Student: The target is a PH domain-containing protein from Kaistia, possibly just one domain of it.

Target sequence: MDVLELLGALHNALQAGASVDDTESWMQAFGAIRREIEADPKSDKYDIETLDVLAGKLATLIAELEAGRPEPDFKPARTWVAALGAAVHRRRS

Starting nanobody: DVQLQESGGGLVQAGGSLRLSCAASGSISKALFMGWWRQAPGKEREFVARIDVNGGTKLADSVKGRFTISIDSAENTLALQMNRLKPEDTAVYYCFANKDDEYWGQGTQVTVSS

The predicted pose of the binder on its target:
Amino acid sequence: MDVLELLGALHNALQAGASVDDTESWMQAFGAIRREIEADPKSDKYDIETLDVLAGKLATLIAELEAGRPEPDFKPARTWVAALGAAVHRRRS
Amino acid sequence: DVQLQESGGGLVQAGGSLRLSCAASGSISKALFMGWWRQAPGKEREFVARIDVNGGTKLADSVKGRFTISIDSAENTLALQMNRLKPEDTAVYYCFANKDDEYWGQGTQVTVSS
């Protein structure tokens, strides 16, 4: 699956109504995104640093869901997925 | 590409302690999760403990208060301190990491005798 398709799917999945049952698929998608970006010779330091920040935001969201928080905050992870998608899209256009 | 190798397993009497270590070859820097699962004979593999990229930890209810997970990124190792061991903790313990793929160790046997 193309990395932009993976990012779009992850962005759409990270929204209110998602549950702890969805988190395994998020972890798999993130791993695939990381693998594709790290293998791409066009990726730069910004892309790698953005992956690292996104990993942190995703870990926080997963912890909130596992703790049963009534209103998990999806915004930080969604924001950084979108930022990464924009960076990848810009290099291709 | 990451390879994981567990060590520190063995035979211990109930109430005793063991410290498991997991040495990684290859970079585990910024892995989303690292942790431990275990499998007793005839049972499915079950979650024990994990640590995330932010240093947050989660432990299975059955081991809370008895087990502690830690990571030494300078030594590229993950540890599981197991205190007040019970016979039901007997299992093969597997190290795991989630980064660009899922990586698993070969397992180390922990046997707790009464």

Where does the nanobody sit?

Tutor: On a helical surface. Numbering each chain sequentially, the target offers hydrophobic M27, A55, A59 and I62, basic R34 and R35, and acidic E24, E38, D52 and E66. All structures and binding effects here come from computation, not measurement.

Student: Does the binder substitution pair K30->E/K58->R improve binding?

Tutor: No, predicted binding drops. In CDR2, R58 keeps the salt bridge to target E66. In CDR1, E30 keeps the backbone hydrogen bond to target R34 but stops touching target D52. An acid may be unwelcome near that aspartate, though neither substitution is tested alone.

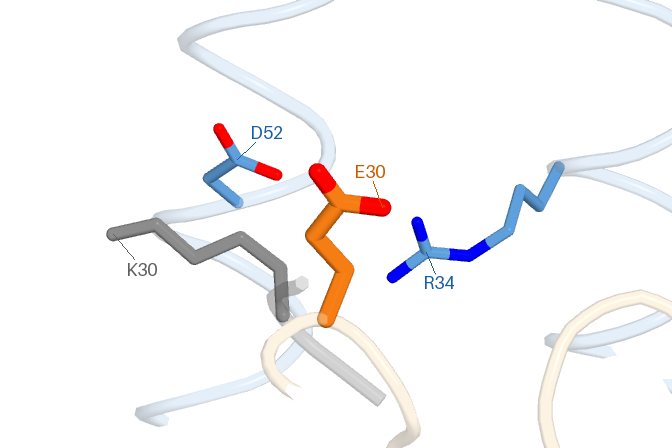
K30->E beside target R34 and D52, with the old side chain gray, the new one orange and target residues blue. These views use one predicted model apiece and draw its polar contacts as dashes; the text follows the consensus of the predictions, so the two can differ.

Student: Does V53->T lose affinity?

Tutor: Yes, it is predicted to. Both side chains rest against target A55, so the contacts don't explain it. Possibly a hydroxyl suits that nonpolar spot less than a methyl.

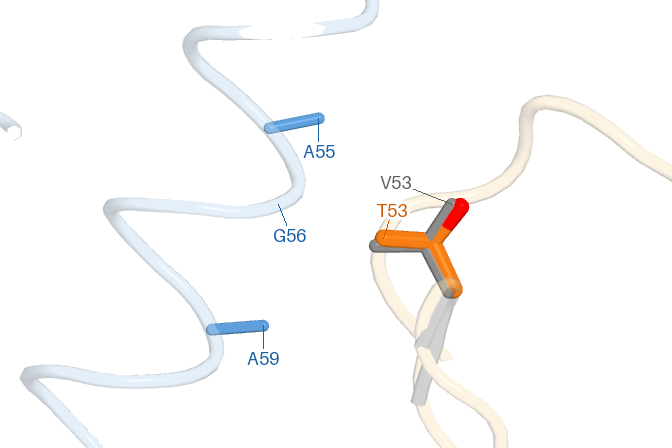
V53->T with target A55, G56 and A59.

Student: What does K30->D/R50->I do to the interaction?

Tutor: It loosens it greatly in the model, leaving no reliable pose. Binder R50 can no longer pair with target E66, and position 30 brings an acid toward target D52. Either could be responsible.

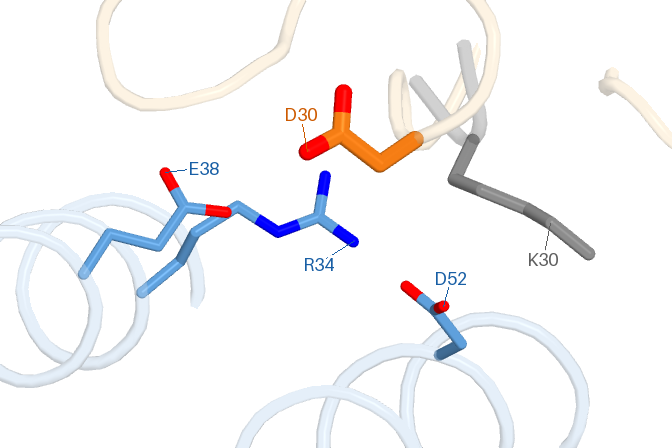
K30->D, overlaid on the earlier pose, with target R34, E38 and D52.

Student: Is N98->F/D100->T going to bind worse?

Tutor: No, it is predicted to bind better, and becomes the running best. In CDR3, N98 only grazes target M27, whereas F98 lies across M27, Q28 and G31. T100 still contacts target R34 and R35, losing a backbone hydrogen bond but removing a negative charge near target E38. Binder D101 also gains a salt bridge to R35. Added packing and reduced repulsion may both contribute.

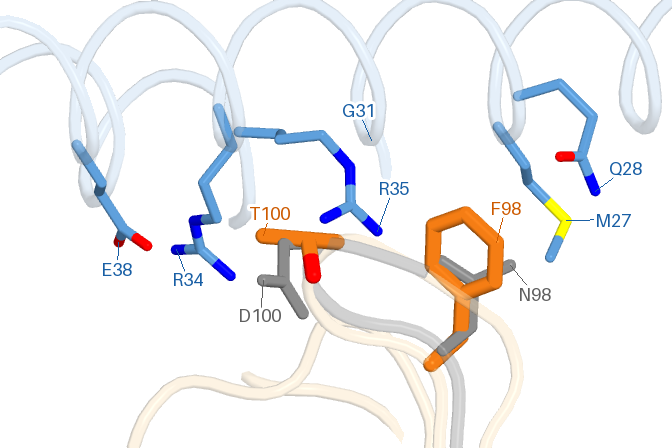
N98->F/D100->T with target M27, Q28, G31, R34, R35 and E38.

Student: Summarise the consequence of L32->N.

Tutor: Sharply reduced predicted binding, with no dependable placement. This CDR1 leucine sits against target A55 and A59, and a polar amide probably cannot replace that hydrophobic contact.

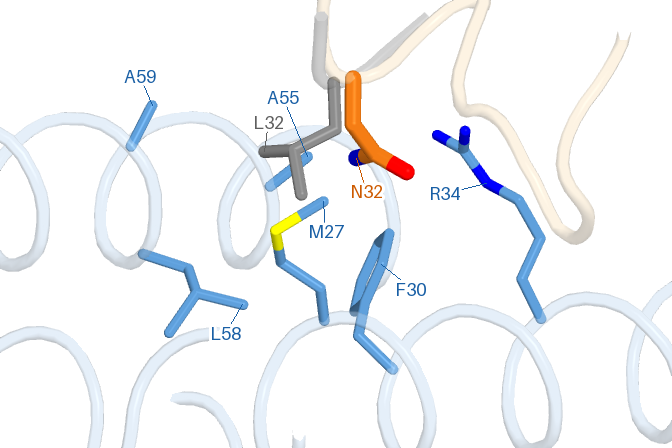
L32->N, overlaid on the earlier pose, with target M27, A55, A59 and neighbours.

Student: Is K30->R a better binder than the running best?

Tutor: No, they are predicted to be on par, so lysine stays. In the running best, K30 forms a salt bridge with target D52. Arginine keeps it and adds one to target E38, but also approaches positive R34, which may cancel the gain.

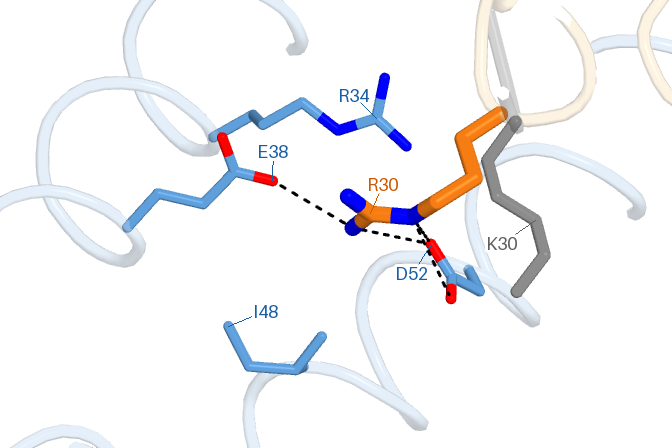
K30->R with target R34, E38, I48 and D52.

Student: Does L32->Y/F98->T raise binding?

Tutor: No, predicted binding falls steeply and the pose is uncertain. Tyrosine may be too bulky beside target A55 and A59, while threonine cannot cover M27, Q28 and G31 as the ring does. Their effects can't be separated.

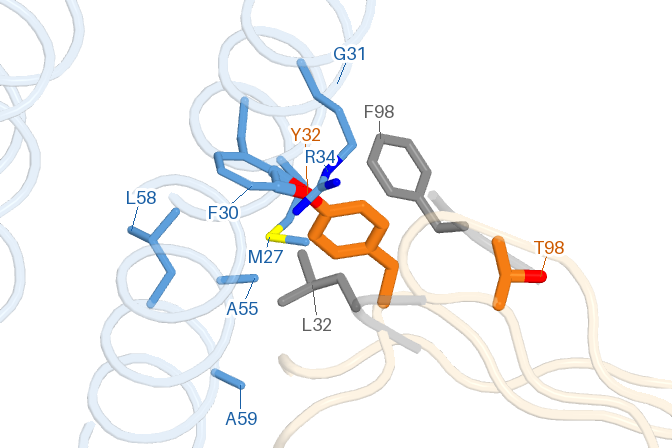
L32->Y/F98->T with target M27, G31, A55, A59 and neighbours.

Student: Does K99->Y/E102->K lose affinity?

Tutor: No, it gains predicted affinity and becomes the running best. Binder K99 puts a positive side chain against target R34; Y99 packs and hydrogen-bonds with both R34 and E38, using its backbone for the R34 bond. At 102, a like charge near target E24 becomes a salt bridge. Both plausibly help, although binder D101 loses its bridge to target R35.

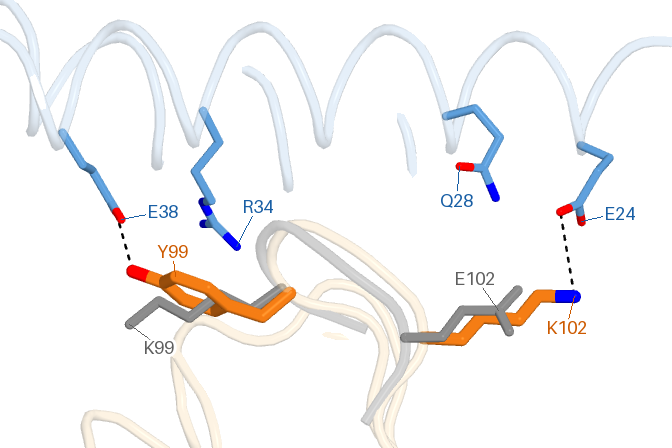
K99->Y/E102->K with target E24, Q28, R34 and E38.

Student: Say what L32->E/R50->K does to the interaction.

Tutor: It loosens it severely in the prediction, and no trustworthy pose emerges. Glutamate puts a charge where leucine meets target M27, A55 and A59. Lysine stays positive but may reach target E66 less well. The earlier asparagine result makes me suspect position 32.

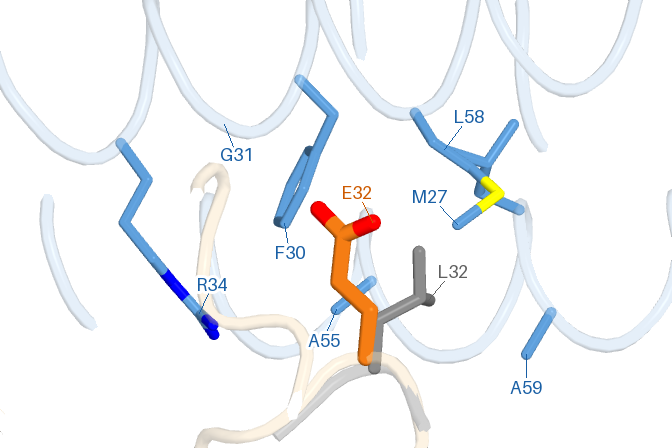
L32->E, overlaid on the earlier pose, with target M27, A55, A59 and neighbours.

Student: Will A31->M bind worse?

Tutor: No, better by prediction, and it is carried forward as the running best. Binder A31 only brushes target R34, and M31 makes no consistent target contact, so the contacts don't account for the gain.

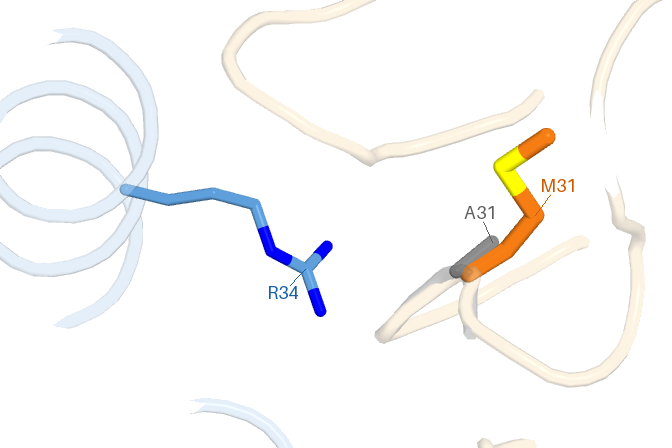
A31->M with target R34.

Student: What is the binding consequence of V53->S/K102->L?

Tutor: Much weaker modelled binding, without a credible pose. Serine offers less nonpolar surface to target A55, and leucine cannot form the salt bridge to target E24. Both losses could matter.

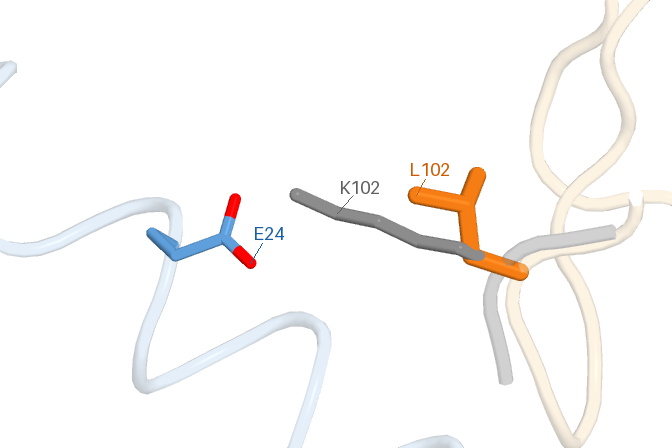
K102->L, overlaid on the earlier pose, with target E24.

Student: Does Y99->Q beat the running best?

Tutor: No, it is predicted to be poorer. Glutamine still touches target R34 but loses the backbone hydrogen bond and both contacts with target E38. New polar contacts from binder D1 and T100 to target R35 apparently don't compensate.

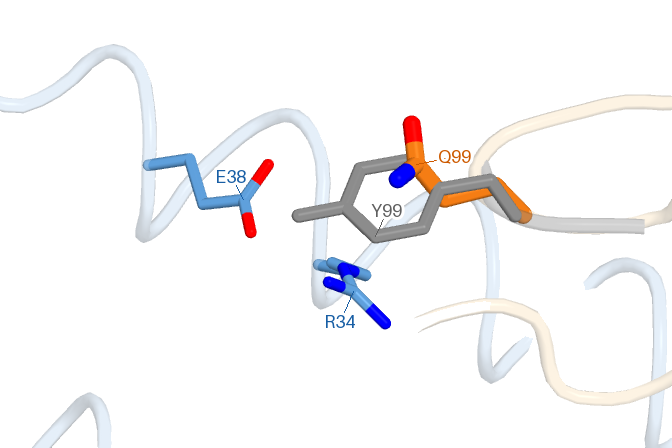
Y99->Q with target R34 and E38.

Student: Does F33->Y/Y99->F bind better?

Tutor: No, predicted binding stays about the same, and the running best stands. In CDR1, Y33 keeps target M27 but loses I62. F99 loses tyrosine's hydrogen bonds yet still packs against target R34 and E38. That suggests the ring matters more than those bonds, though the two substitutions could offset each other.

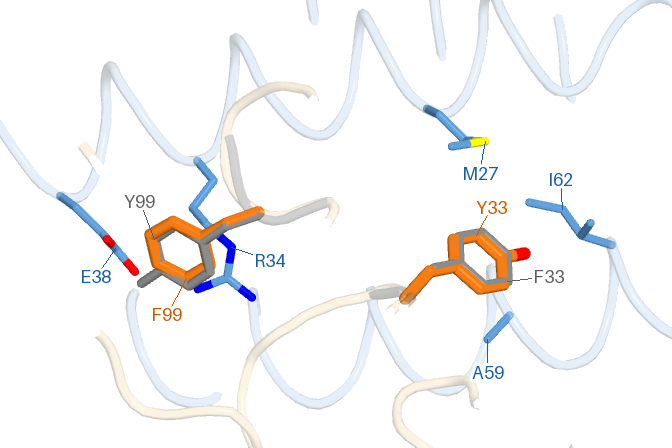
F33->Y/Y99->F with target M27, R34, E38, A59 and I62.

Student: Does F33->L/R50->P cost affinity?

Tutor: Yes, a great deal in the model, and the binder shifts. L33 meets target A59 and A63 instead of M27 and I62, and proline gives up the salt bridge to target E66. Binder K30 also loses its bridge to target D52, so the disruption extends beyond the substituted positions.

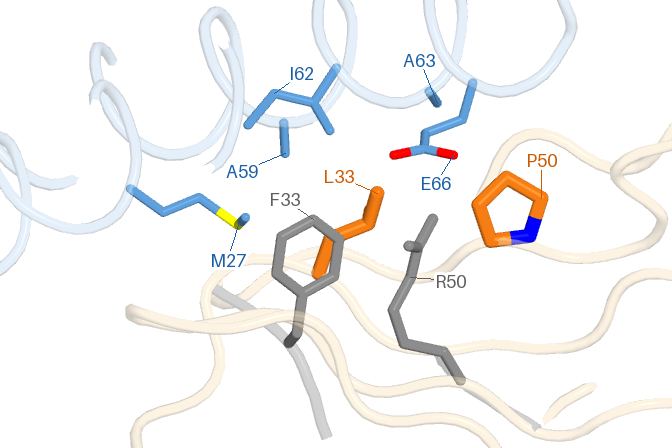
F33->L/R50->P with target M27, A59, I62, A63 and E66.

Student: How does R50->I/Y103->V affect the interaction?

Tutor: It is expected to loosen it greatly, with no reliable pose. Binder Y103 has no consistent target contact, so losing the bridge from R50 to target E66 is the likelier cause, although Y103 could support the binder's own structure.

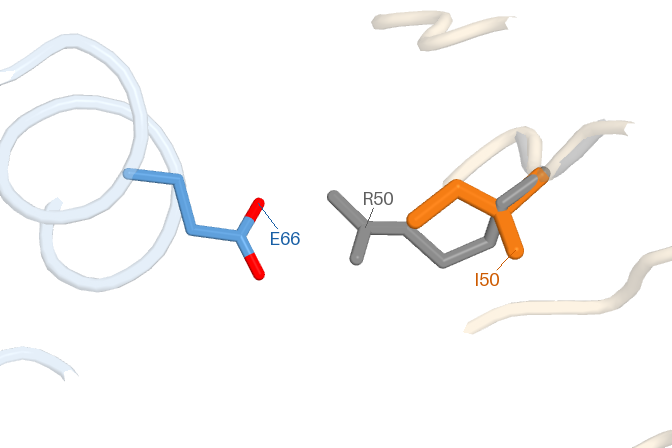
R50->I, overlaid on the earlier pose, with target E66.

Student: Is Y99->T going to bind worse?

Tutor: Yes, worse by prediction. Threonine only skims target F30, G31 and R34, and is presumably too short to span R34 and E38 as a ring does. Binder L32 also loses contact with target M27.

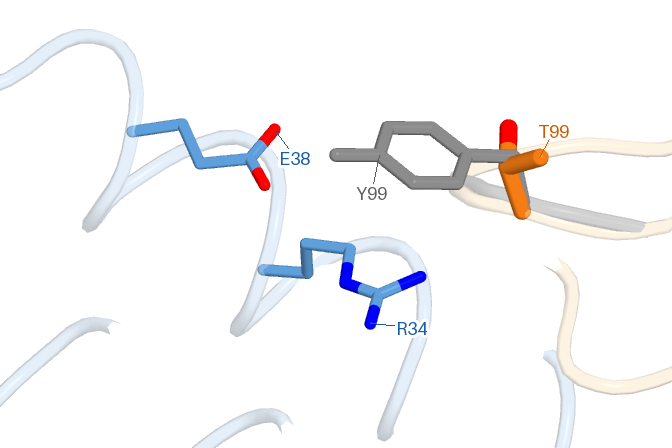
Y99->T with target R34 and E38.

Student: Summarise what F98->D/T100->I does to binding.

Tutor: Greatly reduced predicted binding. I100 keeps threonine's contacts with target R34 and R35, but D98 hardly reaches target M27 and leaves Q28 and G31. Binder Y99 also loses its backbone bond to R34 and its packing against E38. Losing the ring at 98 seems the likelier cause.

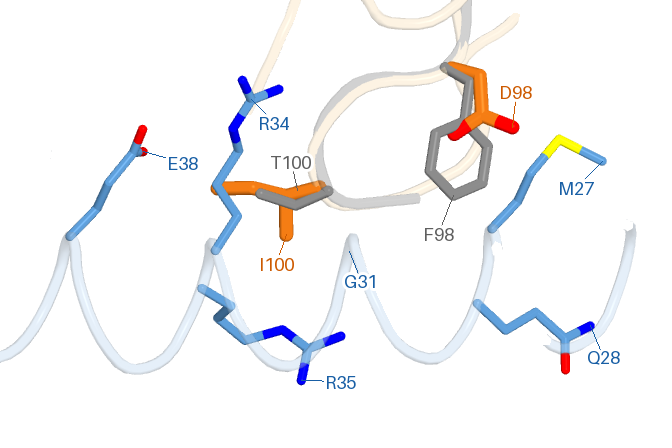
F98->D/T100->I with target M27, Q28, G31, R34, R35 and E38.

Student: How does K30->A/Y99->N compare with the running best?

Tutor: It is predicted to be far poorer and cannot be placed with confidence. Alanine cannot bridge to target D52, and asparagine lacks the ring that covers target R34 and E38. Losing support on both sides of R34 may be too much.

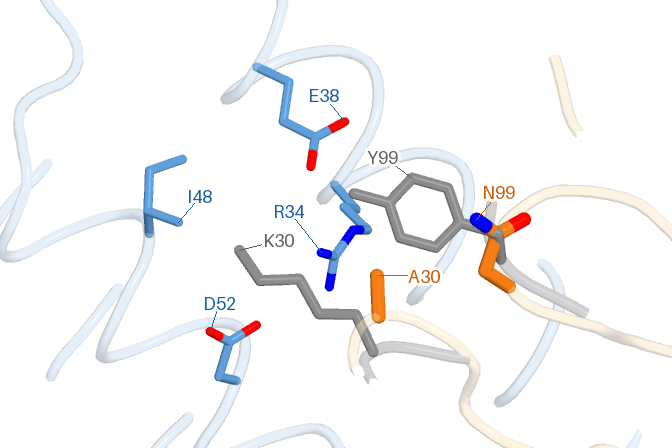
K30->A/Y99->N with target R34, E38, I48 and D52.

Student: Which design is best overall?

Tutor: The one carrying A31->M/N98->F/K99->Y/D100->T/E102->K. It is predicted to bind far better than the start, with a confidently modelled interface.

Final sequence: DVQLQESGGGLVQAGGSLRLSCAASGSISKMLFMGWWRQAPGKEREFVARIDVNGGTKLADSVKGRFTISIDSAENTLALQMNRLKPEDTAVYYCFAFYTDKYWGQGTQVTVSS

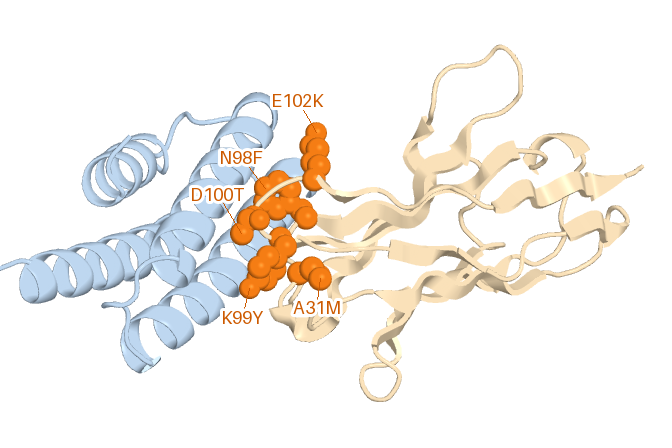
The final complex, with the target pale blue, the binder pale orange and side chains that differ from the start as orange spheres.

Student: So what does this target want from a binder?

Tutor: The predictions favor a hydrophobic centre: binder L32 and V53 against target A55, L32 also against A59, and F33 and F98 around M27. They favor an aromatic ring at binder 99, across target R34 and E38. Around these, they favor positive side chains facing the target's acids: lysine or arginine at 30 for D52, R50 for E66 and K102 for E24. Neutral T100 accompanies a gain, and M31 helps for unclear reasons.

They disfavor polar replacements at 32 and 53, non-aromatic ones at 98 and 99, acids at 30 and any tested replacement of R50. The evidence for 32, 53 and 99 includes single substitutions, while those warnings for 30, 50 and 98 rest on paired ones and are less certain.